Designing a minibinder against a CdiI immunity protein domain-containing protein

The target is a CdiI immunity protein domain-containing protein from Pseudomonadota.

Target sequence: MSYRDALNEAIQHWSSDSIEDEWFFEKFRDDAIGKMSPSEAFCFISETVEFLIMEDDESTACEILQTIINLAGKSQTTEVPNALVDNRKVIESQFGQRGEYSKGKLAELFRYYRIS

Starting binder sequence: GALEEAKKELIKILEDGIAEFKEMLEEAGGTNATIIKIISLLEERLEEVKQEEDYAYVKEILIGISFALKKYRRVANKIVAQAKEDIRQGRPPQ

Structure prediction before any mutation:
Amino acid sequence: MSYRDALNEAIQHWSSDSIEDEWFFEKFRDDAIGKMSPSEAFCFISETVEFLIMEDDESTACEILQTIINLAGKSQTTEVPNALVDNRKVIESQFGQRGEYSKGKLAELFRYYRIS
Amino acid sequence: GALEEAKKELIKILEDGIAEFKEMLEEAGGTNATIIKIISLLEERLEEVKQEEDYAYVKEILIGISFALKKYRRVANKIVAQAKEDIRQGRPPQ
């Protein structure tokens, strides 16, 4: 199963009526990202940003953002992915309307990449 | 201190949630497996929080459980609505 398909499946499962505990996405990230090379992790950030910008639900969006943070760490580089640069304003607008935890997560990602 | 305050807040959120879902379980006919699972997950977390001494872990639970409760309420409300419709139609609730 591709990373994109696995991520979509995790998002769909979390959005469904299936009941999972609050660690569901953490388990997904451990399994999916643990298998990646650093170059794969860097490449998959762009696909993950695509899901982030389309997600309206704060809880789900926060989990997708955490997935980007984990991918960034796995990539072993602070080179800023083009998808993040290209979508920065949209992401800031989305997270500006959300709670302090979500805003803190975005600040964490921007701090990693040195984006002011 | 900050640990005790965070634990007190989280315990109240979990206790209020458990009471809310127990009420919804009764409204759904008392036997719905999904609502029972929600209550079981919250009760397990409540007992864990009472024993927890790691402030950072308590804060992670507080945030994560708040998001999970939003989903649990959405799912449980759908179950209750379906059960009320089933009862009105003369069918046993699921």

All structures and effects on binding described here are computed predictions, not measurements.

The starting binder is our first template, the best design so far, on which each mutant is built. R74Y replaces a helix 3 arginine that forms a salt bridge with target D17. The short version for R74Y: likely worse binding. The mutant cannot be placed reliably on the target, perhaps because tyrosine offers the aspartate no opposite charge.

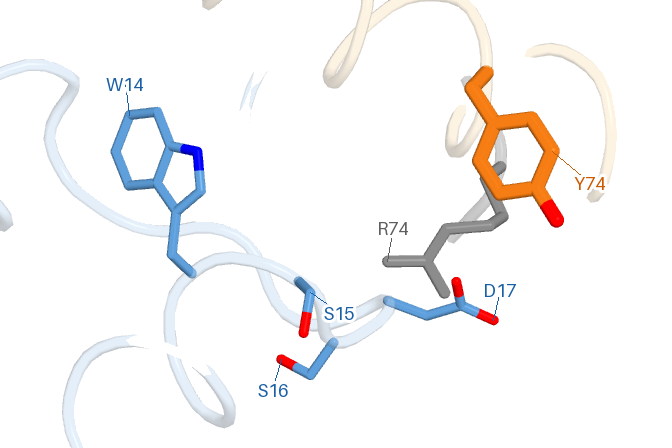
R74Y near target W14, S16 and D17, with the old side chain gray, the new one orange and target residues blue. Here and below, any dashes link polar atoms that lie close in one sampled model; some don't hold up in repeat predictions, and the text doesn't count them.

A81P changes a helix 3 alanine that makes no stable contact with the target. This variant's predicted affinity matches the template's. Proline makes no stable contact either and, although it often disrupts helices, seems tolerated here.

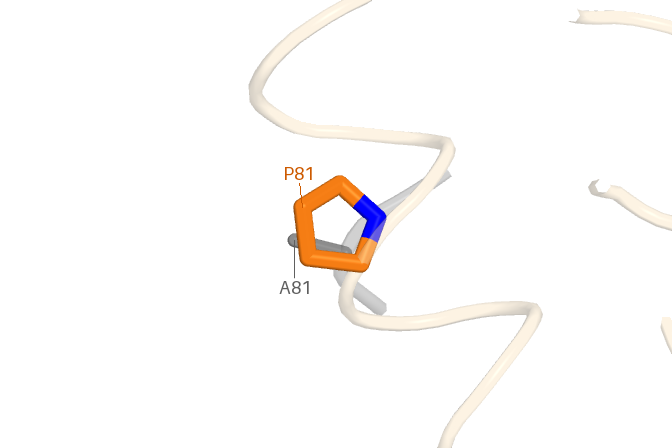
A81P, with the old binder laid onto the new pose and no target residue close enough to draw.

V75Y enlarges a helix 3 valine resting against target D17 and I19. For this mutant, predicted affinity falls steeply relative to the template. No dependable binding arrangement emerges, suggesting that the ring does not fit where valine did.

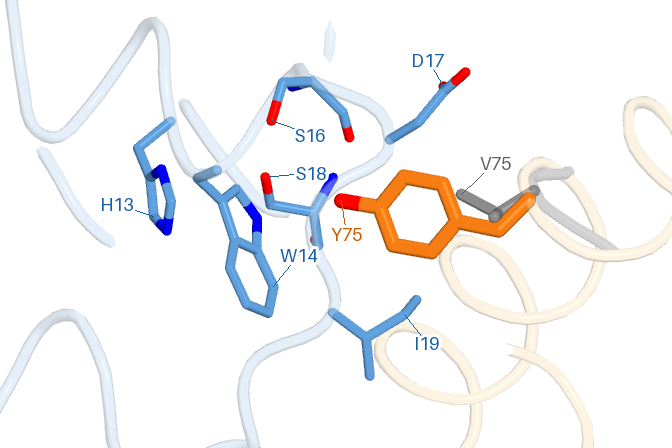
V75Y laid onto the template's pose, near target W14, D17 and I19.

A19E/I63V changes the binder's A19, on helix 1 and without a steady partner, and I63, on helix 3 against target Y101. After these substitutions, computed affinity is about the same. The glutamate finds no partner, while valine still meets Y101, so a smaller branched side chain apparently suffices.

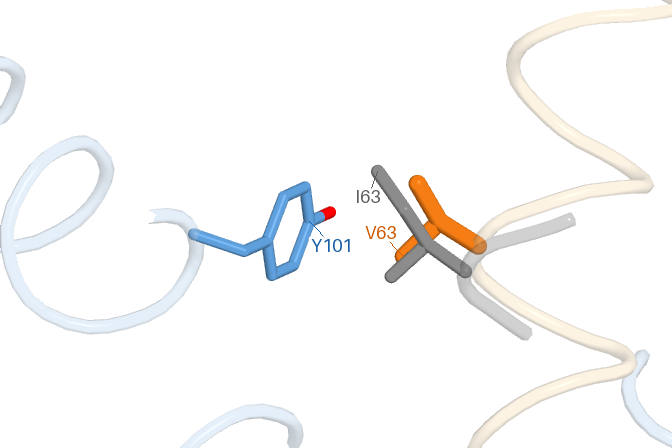
I63V beside target Y101.

R74F/V75M replaces the arginine paired with target D17 and the valine touching target D17 and I19. The pair severely compromises predicted affinity. The complex cannot be modelled with confidence. Lost charge and added bulk are both plausible causes, and we cannot separate them here.

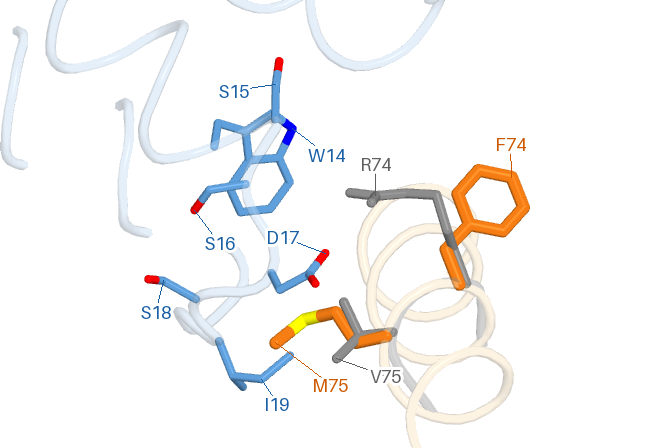
R74F/V75M laid onto the template's pose, near target D17 and I19.

I63V/I65R alters helix 3 isoleucines that respectively contact target Y101 and graze target E22. One would expect this mutant to bind more weakly than the template. Its placement on the target is uncertain. Since I63V was tolerated alongside A19E, suspicion falls on the arginine, which may disturb hydrophobic packing.

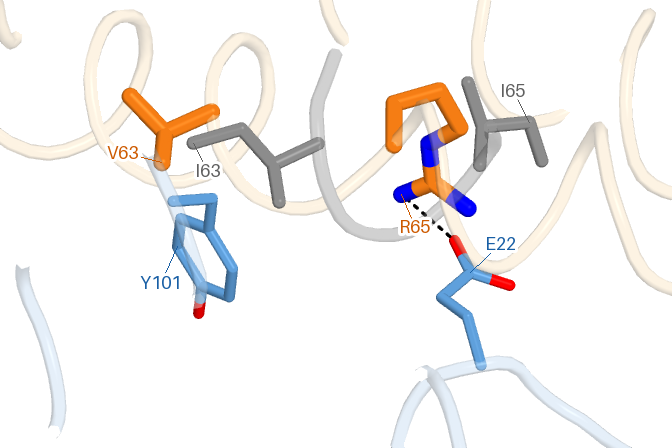
I63V/I65R with target E22 and Y101.

G64K adds a side chain at a helix 3 glycine that only brushes target E22. The short version: likely better binding. Lysine lies along target E22 and W23 and forms salt bridges with target E26 and E63, while binder R45 now also leans on E22. These gains presumably outweigh repulsion from nearby target R29. G64K joins the template.

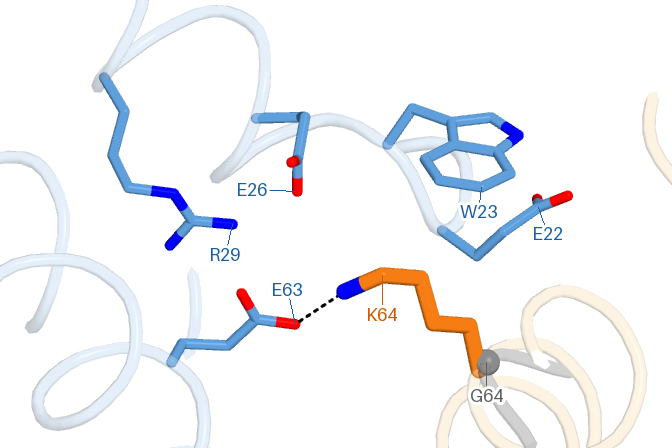
G64K among target E22, W23, E26, R29 and E63.

E60D/K71R changes a helix 3 glutamate lying against target W23, near E26, and a lysine that hydrogen bonds to the target backbone at W14, S16 and S18. This variant's predicted affinity is greatly decreased. Aspartate loses W23 but stays near the like-charged E26. Arginine touches W14 and bonds instead to the backbone of target E20, and binder K64 loses its bridge to target E63. Conserving charge apparently does not conserve geometry.

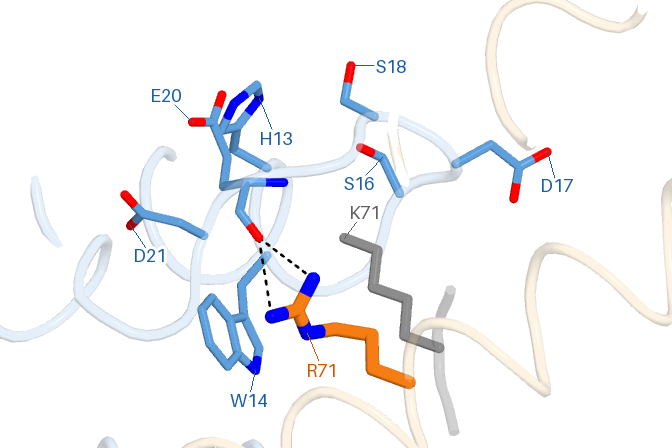
K71R near target W14, S16, S18 and E20.

L62A trims a helix 3 leucine with no lasting target contact. For this mutant, predicted affinity falls. Alanine has no target partner either, and binder I61 gains contact with target E22. The contacts do not explain the loss; leucine may support the binder's own fold.

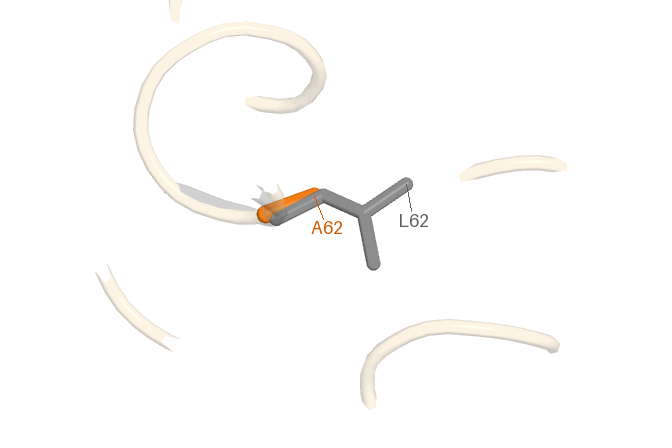
L62A, with no target residue close enough to draw.

I61A/A81P shortens a helix 3 isoleucine pressed against target W23 and replaces the noncontacting alanine at 81. After these substitutions, predicted affinity is much higher. Binder A61 only grazes W23 and P81 stays out of contact, but binder R45 gains a salt bridge with target D21, and binder K71 settles against target W14. A81P alone was neutral, so I61A is the likelier cause, perhaps by letting the binder seat more closely. Both join the template.

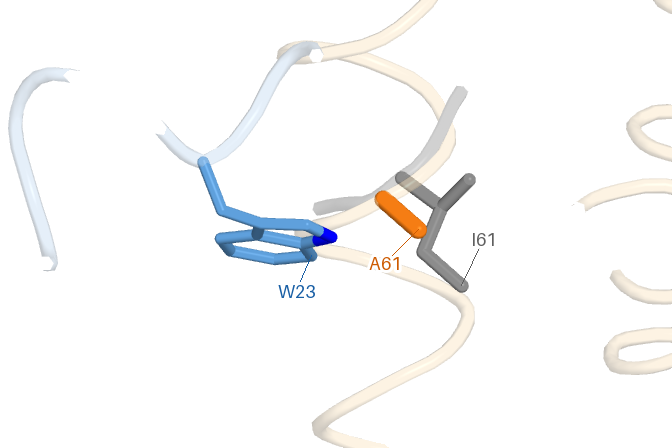
I61A beside target W23.

I38S/K78R changes a helix 2 isoleucine touching target I19 and a helix 3 lysine paired with target D17. The pair leaves modelled affinity essentially unchanged. Arginine keeps the salt bridge, serine scarcely reaches I19, and binder L41 picks up target E20. Other binder residues around I19 may cover for the smaller side chain.

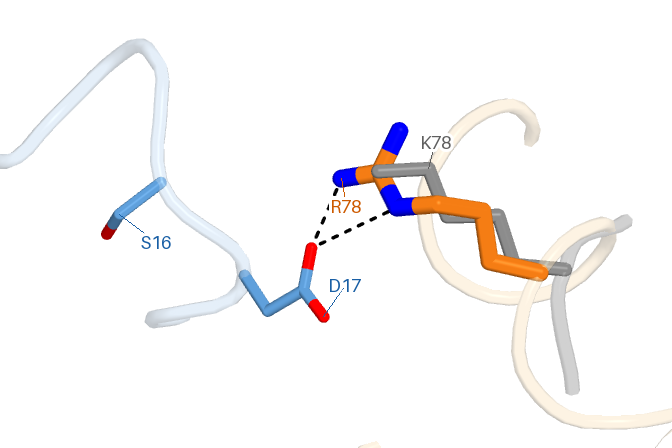
K78R near target S16 and D17.

Y57I/I63V replaces a helix 3 tyrosine that hydrogen bonds to and rests on target W23, along with the isoleucine against target Y101. One would expect weaker binding than with the template. Valine retains Y101, whereas binder I57 loses steady contact with the target, making the missing tyrosine the more plausible cause.

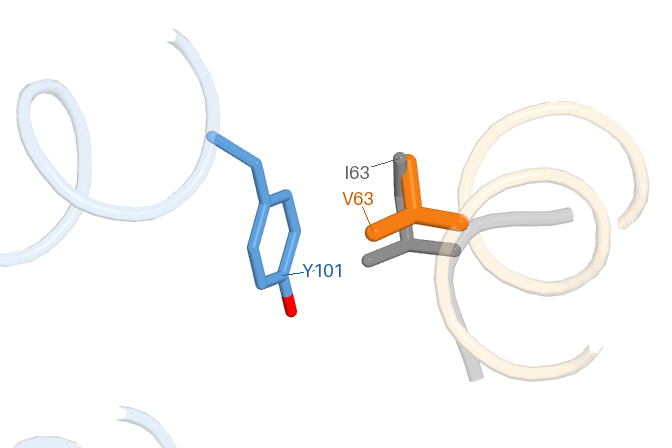
I63V next to target Y101.

L41R replaces a helix 2 leucine lying against target D21. The short version: likely far worse binding. Arginine touches target D21 and E22 but forms no salt bridge. Binder K64 loses E22, and binder K71 shifts its packing from target W14 to D17. The longer side chain may push the interface out of register.

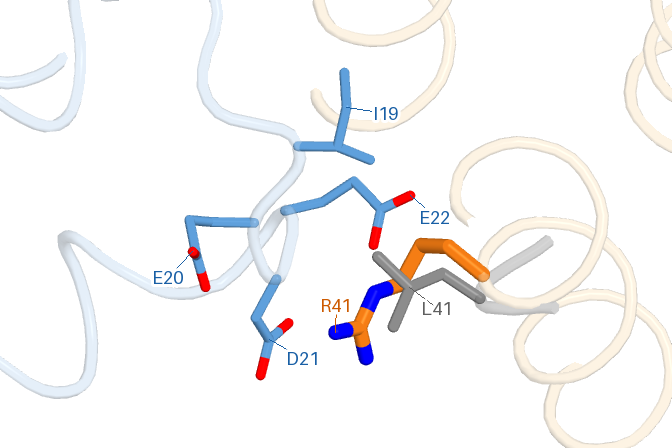
L41R near target I19, E20, D21 and E22.

Q51E adds a negative charge at a helix 2 position without a steady target partner. This variant's computed affinity roughly matches the template's. Glutamate also stays clear of the target, which probably explains the indifference.

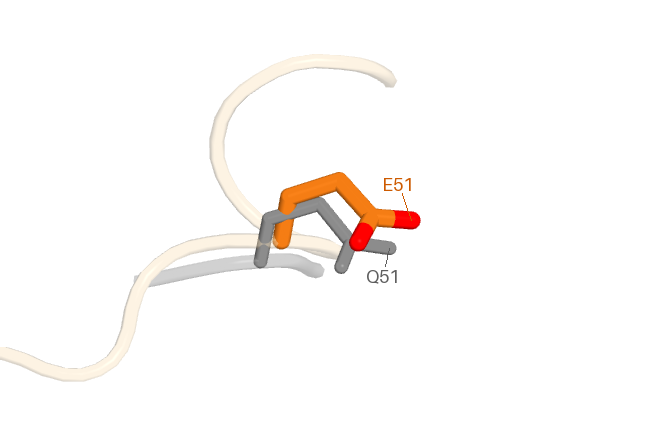
Q51E, with no target residue near enough to show.

K37V/I65R replaces a helix 2 lysine that touches target I19 and hydrogen bonds to its backbone, and an isoleucine now resting on target E22. For this mutant, predicted affinity falls sharply. Arginine keeps the E22 contact and adds a salt bridge, but valine loses the hydrogen bond and hardly reaches I19. Binder L41 leaves target D21, and binder K71 trades packing against target W14 for D17. The new charge pair seemingly cannot repay these losses.

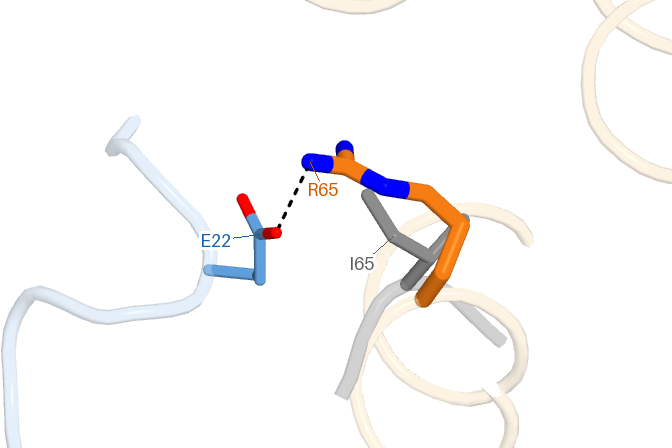
I65R beside target E22.

A61I/F67M restores isoleucine where alanine skims target W23, and replaces a helix 3 phenylalanine lying on target S59 and Y101. After these substitutions, predicted affinity is much lower. Isoleucine presses on W23 again, while methionine only brushes S59 and Y101. Binder R45 loses its bridge to target D21, and binder K71 its packing against target W14. Both contacts arrived with I61A/A81P, so the reversal may contribute alongside the lost ring.

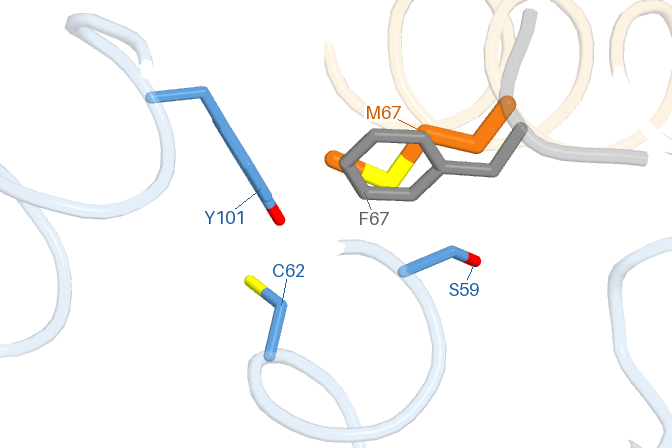
F67M near target S59, C62 and Y101.

K37M/K71W replaces lysines that hydrogen bond to the target backbone, the first at I19 and the second at W14, S16 and S18. The pair compromises predicted affinity. Methionine touches I19 without bonding. Tryptophan spreads over target H13, W14, I19 and E20 and keeps the bonds to W14 and S16, but not S18. Binder F67 gains target W14, while binder T34 loses target I19. Extra packing seems a poor exchange for backbone hydrogen bonds.

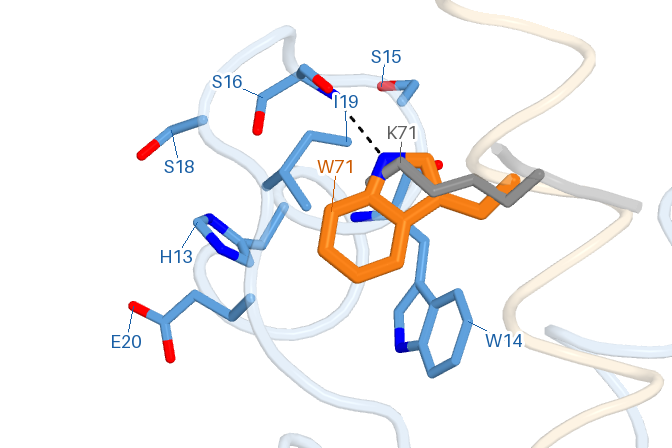
K71W among target H13, W14, S16, I19 and E20.

R45N/V75K changes the helix 2 arginine bridging target D21 and E22, and the valine against target D17 and I19. One would expect this mutant to bind far more weakly than the template. No trustworthy model of the complex results. Asparagine cannot form salt bridges, and lysine may be too long for the valine's place; either could be responsible.

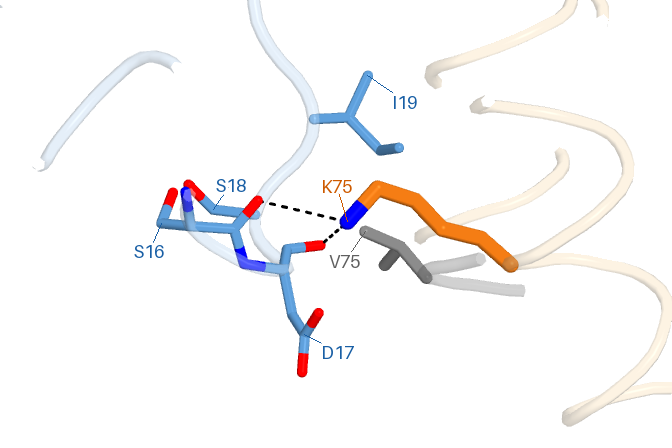
V75K near target S16, D17, S18 and I19.

A61I/S66P enlarges the alanine grazing target W23 and replaces a helix 3 serine with no stable target contact. The short version: likely worse binding. Isoleucine meets W23, and proline has no target partner. Binder R74 gains a bond to the target's S16 backbone and a bridge to D17, but binder I65 and F67 lose target E22 and Y101 respectively, and binder K71 loses its S16 bond. Added bulk, a distorted helix or both may be at work.

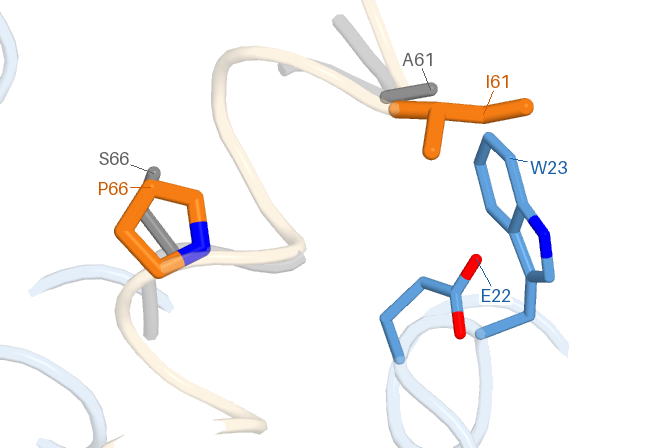
A61I/S66P with target E22 and W23.

The best design overall carries G64K/I61A/A81P. Its interface is confidently modelled, and it is predicted to bind far better than the starting binder.

Final binder sequence: GALEEAKKELIKILEDGIAEFKEMLEEAGGTNATIIKIISLLEERLEEVKQEEDYAYVKEALIKISFALKKYRRVANKIVPQAKEDIRQGRPPQ

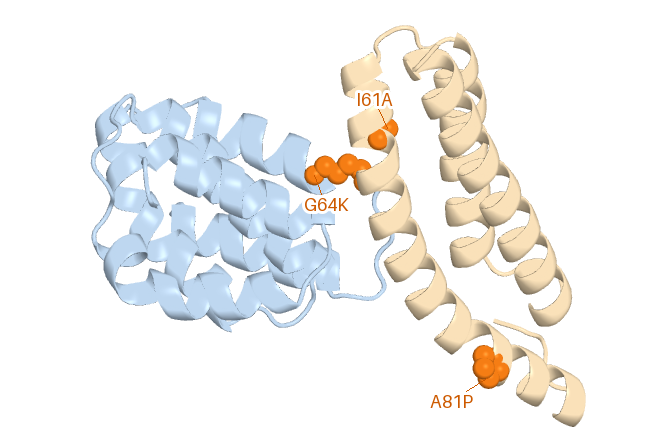
The final complex, with the target pale blue, the binder pale orange and the side chains changed by G64K/I61A/A81P as orange spheres.

The predictions favor a binder whose helices 2 and 3 hold the target's acidic loop, S16 to W23, with well-placed positive charges. Binder K64 pairs with target E26 and E63, binder R45 with target D21 and E22, and lysine or arginine at 78 with target D17. Lysines at 37 and 71, together with binder Y72, hydrogen bond to the target backbone.

For shape, the predictions favor tyrosine at binder position 57 and a small alanine at 61 beside target W23, phenylalanine at 67 against target S59 and Y101, leucine at 41, and a compact valine at 75 against target I19. Binder positions 38, 51, 63 and 81 appear more forgiving.

The predictions argue against larger side chains at binder position 75 and probably 61, aromatics at 74, and trimming L62. They also disfavor arginine at 41 and, on the evidence of paired substitutions only, at 65 and 71. Even on this acidic surface, positive charge is expected to help only where the side chain fits.